The nanobody covered a patch of β-sheet on the large ribosomal subunit protein bL17 from an unclassified Elusimicrobiota bacterium, along with nearby helix and loop residues. This surface offered an exposed strand backbone for hydrogen bonding and a few nonpolar side chains set among lysines, arginines and a glutamate. All structures and outcomes here were computed by a structure prediction model, not measured, and real binding may differ.

Target sequence: MKTFAGRKLGRPTASRMMMLRNLATSLLQHEKIITTLPRAKELSRYAEKIITAAKGEVPVTARREVSGKVLNRDVQKKLFEVLVPRYSARSGGYTQIVRTGFRTGDSAPMALIRLIP

Starting nanobody sequence: EVQLVESGGGLVQAGGSLRLFCAASGFTISGYNMAWLRQAPGKRREWVAYIFSDGFPLYADSVRDRFTISRDNAKNTVSLQMNSLKPEDTAIYFCAAAKATGSNKVDVMGDLDHWGQGTQVTVSS

Predicted complex (target, then binder):
């Protein structure tokens, strides 16, 4: 991982991006994920960018941008056919983070992140 | 005027079941997320189950797979089915309501606007 101010332990940048893409794909597919609060916040920003890109007015540009971020074709199809229509009248805020307490053992703050229905 | 009233508590042997009910008056639960919380003697109040206004349920790890929260907006009630009860489930159980504001950030213990007085559940060995 590239070292940034504020990050403690790093992974390779490619590995972190793949993890984030996999989490975003899972969130778009299943519409809910339980994870740590910091990861939920990062995922929320990333997933909302994907949805905003999919809502773009120029269809070719929107599909091109999404294809670089969502590599699963079935999830891409759901995004354009189900999620974009769902959020057509909404300008942002497509995800919700629900704080659910702390994980036993390491006391990590936990959250559920879900798509707004 | 606004009221949440719990019922269904009692004494039950370990391994048994109870069903708690919460009746709301003075407001309609359809615009609210609803919750069950509990407080054992000498312990802090903890959340048990949470159900969003759209019907999506959440459970604390200690009760997952044993408890089921349900809502009936037409009857203005919430229920908690408690199966496979253990002595550590002994507590006063409270029903609570949080206004469903559409906020992007929710805390299952936060912003609980209305509370019931609680119902005692005692699980004997």
């Amino acid at each position: 991982m590239k070292t940034f101010a504020g990050r403690k332990l790093g992974r390779p940048t490619a590995s972190r991006m793949m993890m984030l893409r996999n989490l975003a794909t899972s969130l778009l597919q299943h519409e809910k994920i339980i994870t740590t609060l910091p990861r939920a916040k990062e995922l929320s920003r990333y997933a909302e960018k994907i949805i905003t890109a999919a809502k773009g007015e120029v269809p070719v540009t929107a599909r091109r941008e999404v294809s670089g971020k969502v590599l699963n074709r079935d999830v891409q199809k759901k995004l354009f056919e189900v999620l974009v229509p769902r959020y057509s009248a909404r300008s942002g805020g497509y995800t919700q983070i629900v704080r659910t307490g702390f994980r036993t053992g390491d006391s990590a703050p936990m959250a559920l992140i879900r798509l707004i229905p | 005027e606004v009221q949440l009233v719990e019922s269904g508590g009692g004494l039950v042997q370990a391994g048994g079941s109870l069903r708690l009910f919460c009746a709301a008056s003075g407001f309609t639960i359809s615009g609210y997320n609803m919750a069950w919380l509990r407080q054992a003697p000498g312990k802090r109040r903890e959340w048990v189950a949470y159900i969003f206004s759209d019907g999506f349920p959440l459970y604390a790890d200690s009760v997952r797979d044993r408890f089921t929260i349900s809502r009936d907006n037409a009857k203005n009630t919430v229920s908690l089915q408690m199966n496979s009860l253990k002595p550590e489930d002994t507590a006063i159980y409270f029903c609570a309501a949080a206004k469903a504001t559409g906020s992007n950030k929710v805390d299952v213990m936060g912003d609980l606007d209305h509370w019931g007085q609680g119902t005692q559940v005692t699980v004997s060995s």

Residues are numbered sequentially along each chain, without an antibody numbering scheme. In the starting design, the binder's CDR3 paired backbone to backbone with target I97 and R99, while its CDR2 lay against target K32, V98, L112 and R114. Each trial made one swap in the baseline, the best design up to that point.

## Trial 1: L58W

According to the structural model, L58W decreased binding to the target. In CDR2, L58 had rested against target L112, but with tryptophan there the binder could not be placed reliably. The large indole may have been too bulky for the site. The starting design remained the baseline.

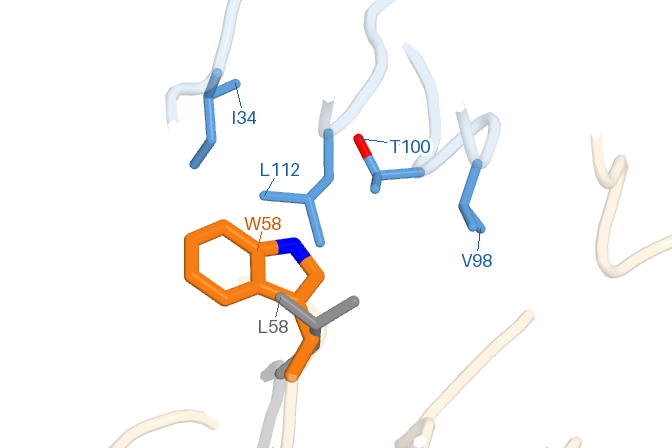
L58W beside target I34, V98, T100 and L112, with the old side chain gray, the new one orange and target residues blue. Throughout, dashed lines are the polar contacts of just the one model drawn; some don't hold up in repeat predictions, and the text doesn't count them.

## Trial 2: N104R

Carrying N104R, the nanobody was predicted to bind more strongly than the baseline. In CDR3, N104 had hydrogen-bonded to the backbone of target G93, T95 and I97. Arginine kept the bonds to T95 and I97, lay against G93 and added a salt bridge to target E48. Its length and positive charge probably helped by reaching this helix glutamate. N104R was carried forward.

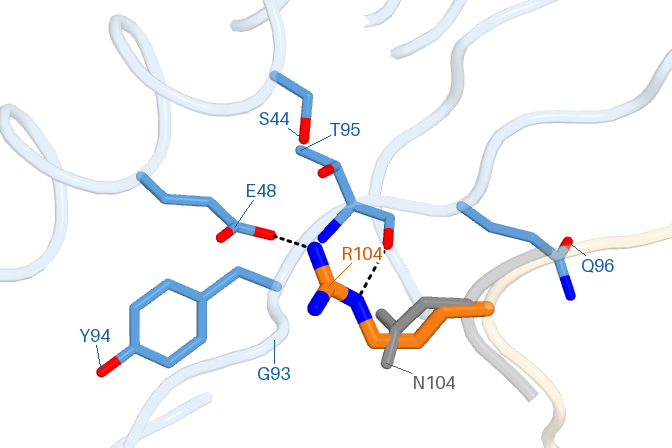
N104R with target S44, E48, G93 and T95.

## Trial 3: F56G

Relative to the baseline, F56G did not appreciably alter the predicted association. The ring of CDR2 residue F56 had covered target K32, L112 and R114, whereas glycine made no lasting contact. The contacts did not explain why this loss cost so little. F56 was retained.

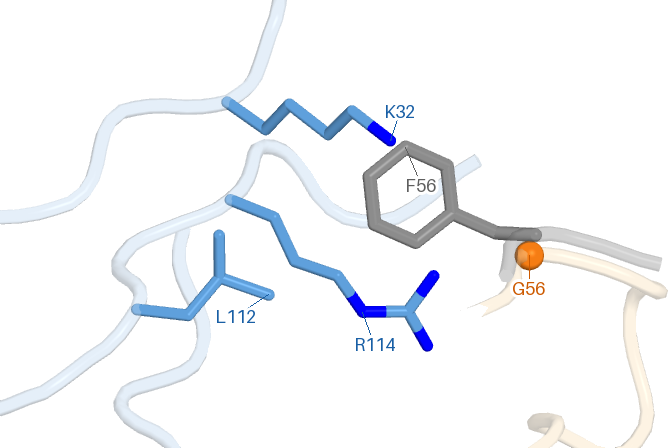
F56G with target K32, L112 and R114.

## Trial 4: D54N

In the model, D54N greatly decreased binding. D54 in CDR2 had formed a salt bridge with target R114 and touched target P117, and the variant had no dependable bound arrangement. Asparagine resembles aspartate in shape but is neutral, which pointed to the lost charge as the cause. D54 stayed.

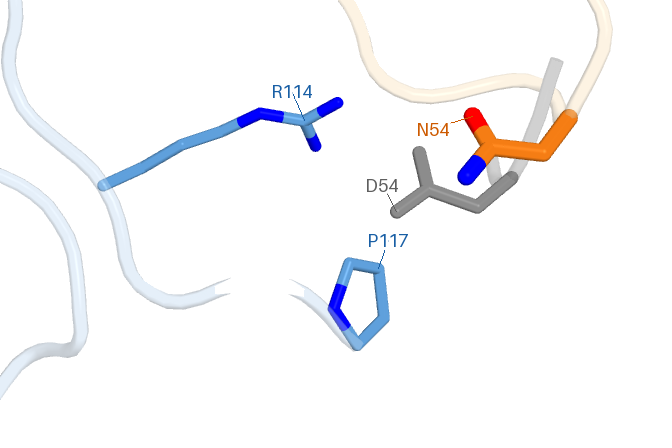
D54N near target R114 and P117.

## Trial 5: F52L

With F52L, the nanobody was expected to be a far stronger binder than the baseline. F52 in CDR2 had pressed against target V98 and R114. Leucine only grazed target Q96 and R114, and binder V106 lost its contact with Q96. These diminished contacts did not account for the gain, although a smaller side chain may have let the loops settle more comfortably. F52L joined N104R in the baseline.

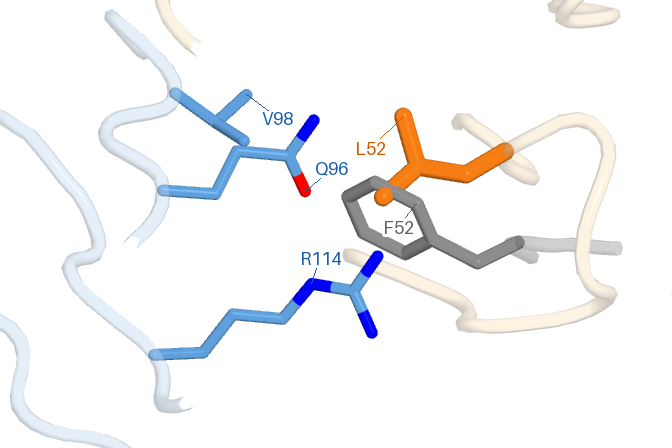
F52L with target Q96, V98 and R114.

## Trial 6: L58I

Compared with the baseline, L58I left the computed association about the same. Isoleucine met target V98 and L112 just as leucine had, as might be expected of a nonpolar side chain of equal size. The baseline kept L58.

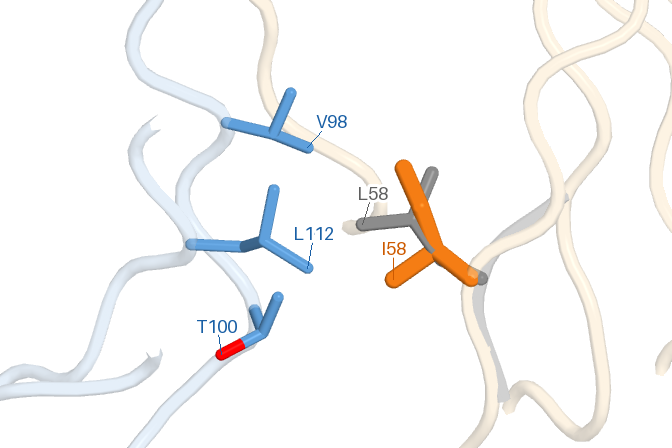
L58I beside target V98, T100 and L112.

## Trial 7: R104N

According to the model, the reversal R104N decreased binding. Asparagine kept the backbone bond to target I97 but lost arginine's contacts with target E48, G93 and T95. Binder S103 also lost its hydrogen bond to target Q96. Arginine was thus favored with either phenylalanine or leucine at binder position 52, and it was retained.

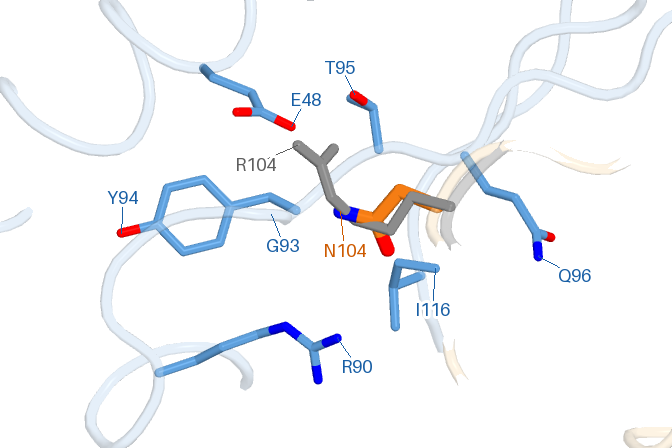
R104N with target E48, G93, T95 and Q96.

## Trial 8: V106W

Carrying V106W, the nanobody was predicted to be a much weaker binder than the baseline. V106 had sat within the paired stretch of CDR3, its backbone bonded to target I97 and R99 and its side chain against target V98. The model found no convincing placement for the variant, perhaps because tryptophan's bulk kept the strands apart. The swap was dropped.

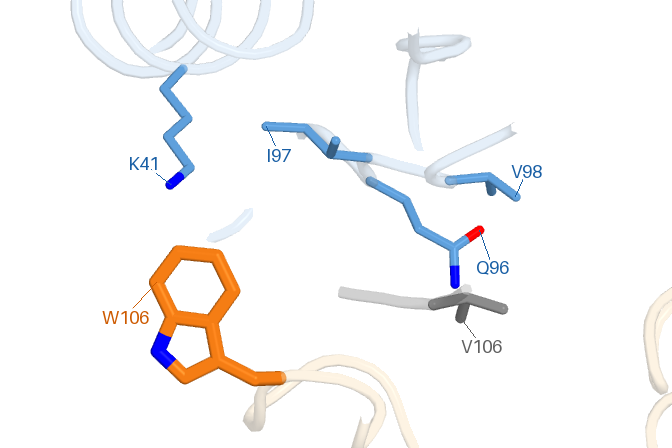
V106W, laid onto the earlier design's pose, with target K41, Q96, I97 and V98.

## Trial 9: V106L

Relative to the baseline, V106L made little difference to the modelled association. Leucine preserved the backbone bonds to target I97 and R99 and the nonpolar contact with target V98. The site apparently accepted a slightly larger aliphatic group without benefiting from it, and V106 remained.

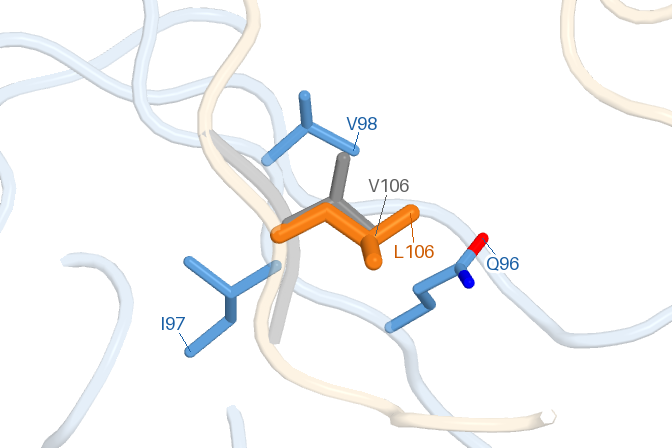
V106L against target Q96, I97 and V98.

## Trial 10: D54P

The model indicated that D54P sharply decreased binding. The salt bridge to target R114 gave way to a glancing contact. Proline carries no charge and also restricts the backbone, so strain in the loop may have added to the loss of the ion pair. The baseline was unchanged.

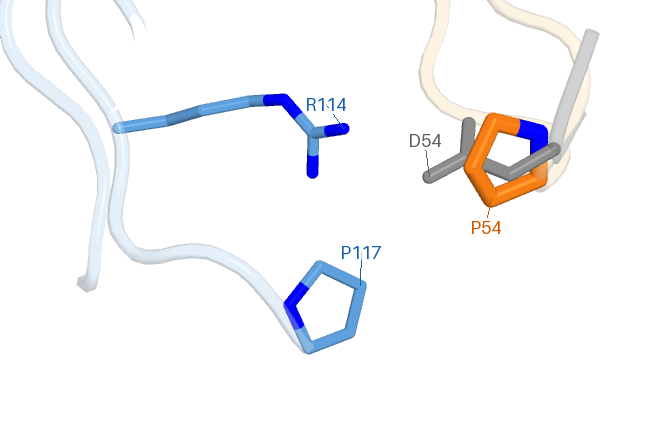
D54P near target R114 and P117.

## Trial 11: F56Q

With F56Q, the nanobody was expected to bind far more weakly than the baseline. F56 had lain across target K32, L112 and R114, and with glutamine the binder's position became uncertain. A polar amide may suit this partly nonpolar surface poorly. Loss of the ring alone was an incomplete explanation, since glycine had been tolerated, though before F52L was adopted. F56 stayed.

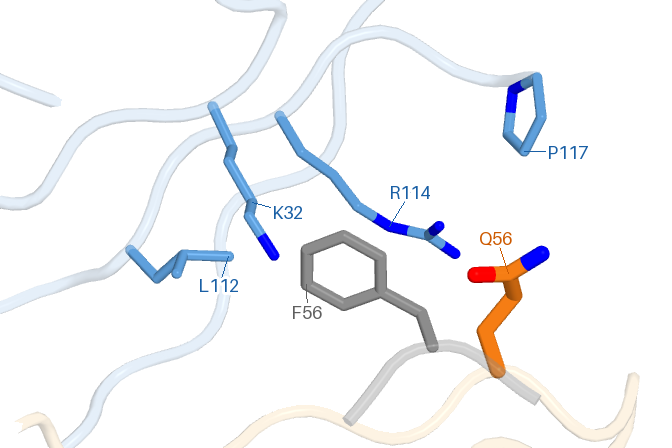
F56Q with target K32, L112, R114 and P117.

## Trial 12: D54G

Against the baseline, D54G greatly weakened the predicted association. Where aspartate had paired with target R114, glycine held no persistent contact. That flexible glycine fared badly, as rigid proline had, suggested that the missing carboxylate was the common cause. The swap was not kept.

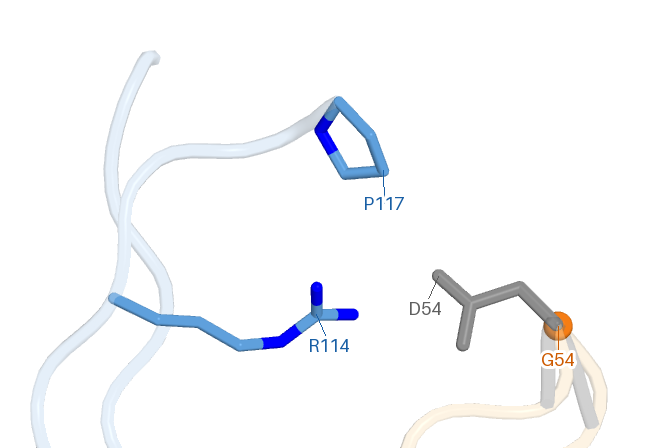
D54G near target R114 and P117.

## Trial 13: L52W

According to the structural model, L52W decreased binding by a wide margin. L52 had only brushed target Q96 and R114, and the tryptophan variant could not be positioned with any certainty. Leucine had now outranked both aromatic residues tried here, which suggested that space was limited. L52 was retained.

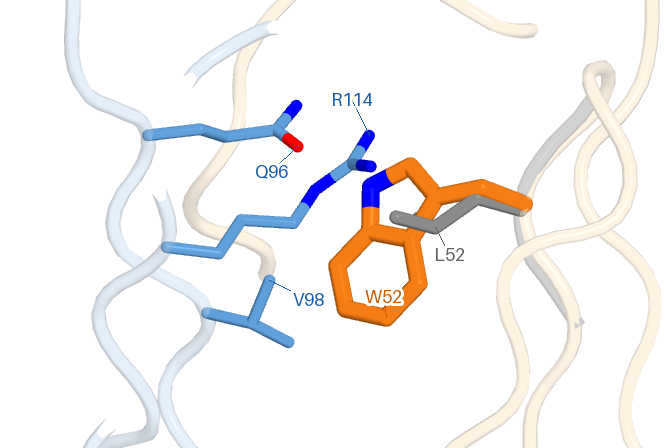
L52W, laid onto the earlier design's pose, with target Q96, V98 and R114.

## Trial 14: F56H

Carrying F56H, the nanobody was computed to be a far weaker binder than the baseline. Histidine still met target K32 but lost phenylalanine's contacts with target L112 and R114. As with glutamine, placing a polar group near L112 may have been more costly than leaving the space empty. The baseline kept F56.

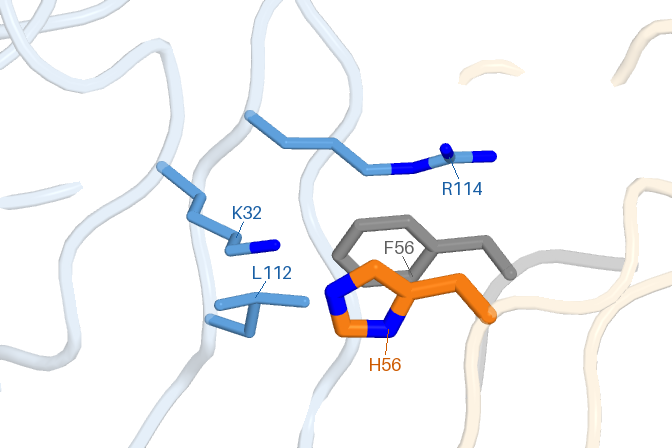
F56H with target K32, L112 and R114.

## Trial 15: K105E

Relative to the baseline, K105E strengthened the predicted association. K105 in CDR3 had made only marginal contact with target I97. Glutamate formed salt bridges with target K41 and R99 and rested against I97 and R99, while binder L52 settled onto target R114. Reversing the charge probably turned repulsion from these basic residues into attraction. K105E was carried forward with F52L/N104R.

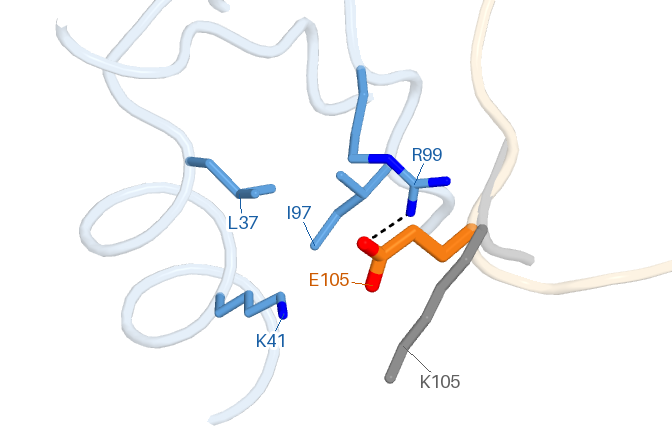
K105E among target L37, K41, I97 and R99.

## Trial 16: L58I

In the model, L58I left binding of the new baseline essentially unaffected. Leucine and isoleucine again both contacted target V98 and L112, so the branching of this side chain seemed to matter little. L58 remained.

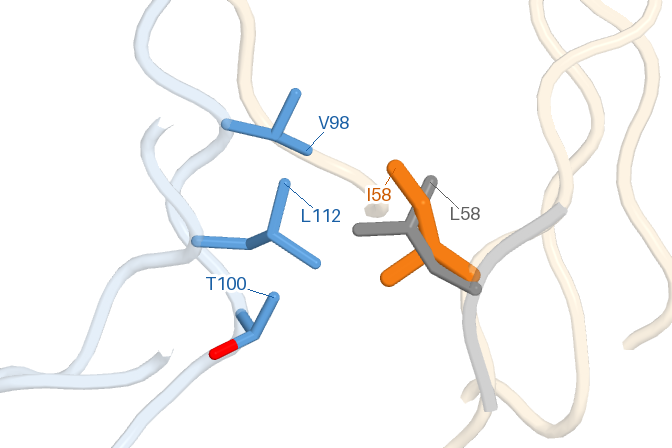
L58I with target V98, T100 and L112.

## Trial 17: D54N

With D54N, the nanobody was again predicted to bind far more weakly than the baseline. Asparagine scarcely reached target R114, aspartate's salt-bridge partner. Binder L52 also lost its contact with R114, and binder F56 came away from target K32 and L112. The salt bridge therefore appeared to hold the surrounding CDR2 residues against the sheet. D54 was kept.

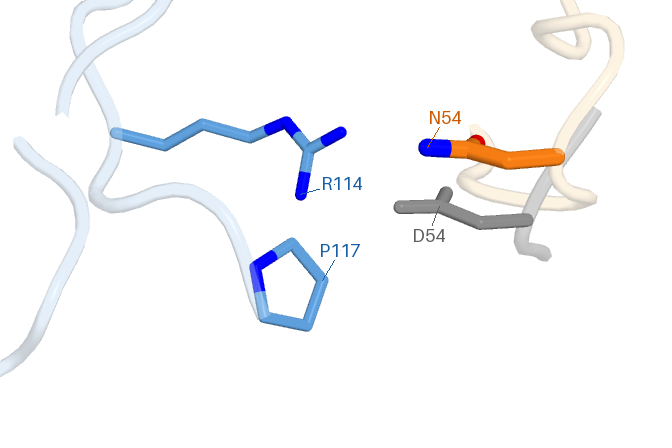
D54N beside target R114 and P117.

## Trial 18: V106Q

Compared with the baseline, V106Q greatly weakened the modelled association. Glutamine kept the backbone bonds to target I97 and R99 and the contact with target V98, but binder S103 lost its hydrogen bond to target Q96. This small change did not fully explain the drop. Since leucine had been tolerated, partial burial of a polar amide was a plausible cause. V106 stayed.

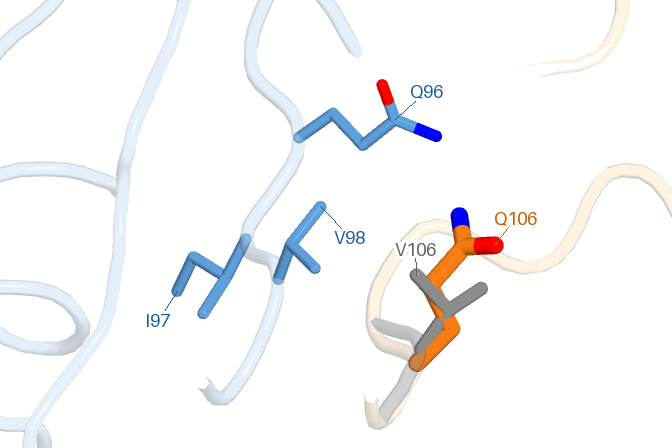
V106Q against target Q96, I97 and V98.

## The final design and the target's preferences

The best design carried F52L/N104R/K105E. It was predicted to bind far better than the starting nanobody, and its interface was modelled with confidence.

Final sequence: EVQLVESGGGLVQAGGSLRLFCAASGFTISGYNMAWLRQAPGKRREWVAYILSDGFPLYADSVRDRFTISRDNAKNTVSLQMNSLKPEDTAIYFCAAAKATGSREVDVMGDLDHWGQGTQVTVSS

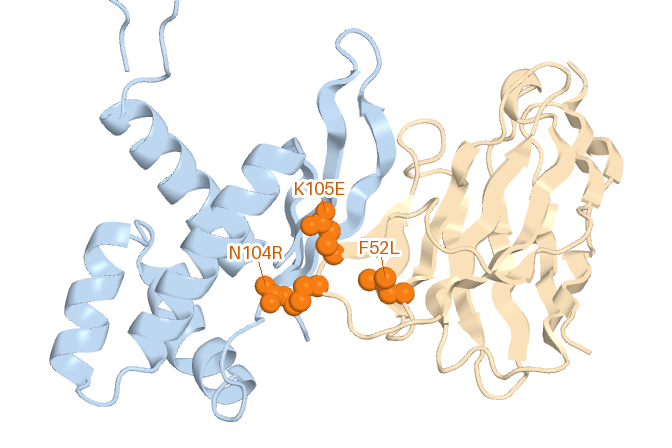
The whole final complex, with the target pale blue, the binder pale orange and the side chains changed by F52L/N104R/K105E as orange spheres.

The predictions favored a CDR3 that paired its backbone with target I97 and R99 and matched the charges on either side. That meant arginine at binder position 104 for target E48, and glutamate at 105 for target K41 and R99. Binder position 106 suited valine or leucine against target V98.

In CDR2, they favored aspartate at 54 opposite target R114, with every replacement tried ranking far lower. Leucine was preferred at binder position 52, and leucine or isoleucine served at 58 against target V98 and L112. Phenylalanine was the safest choice at 56, although glycine matched it in an earlier baseline.

The swaps to avoid, by these predictions, were those that removed the binder's charge at 54 or 104, put polar side chains at 56 or 106, or introduced bulky tryptophan at 52, 58 or 106.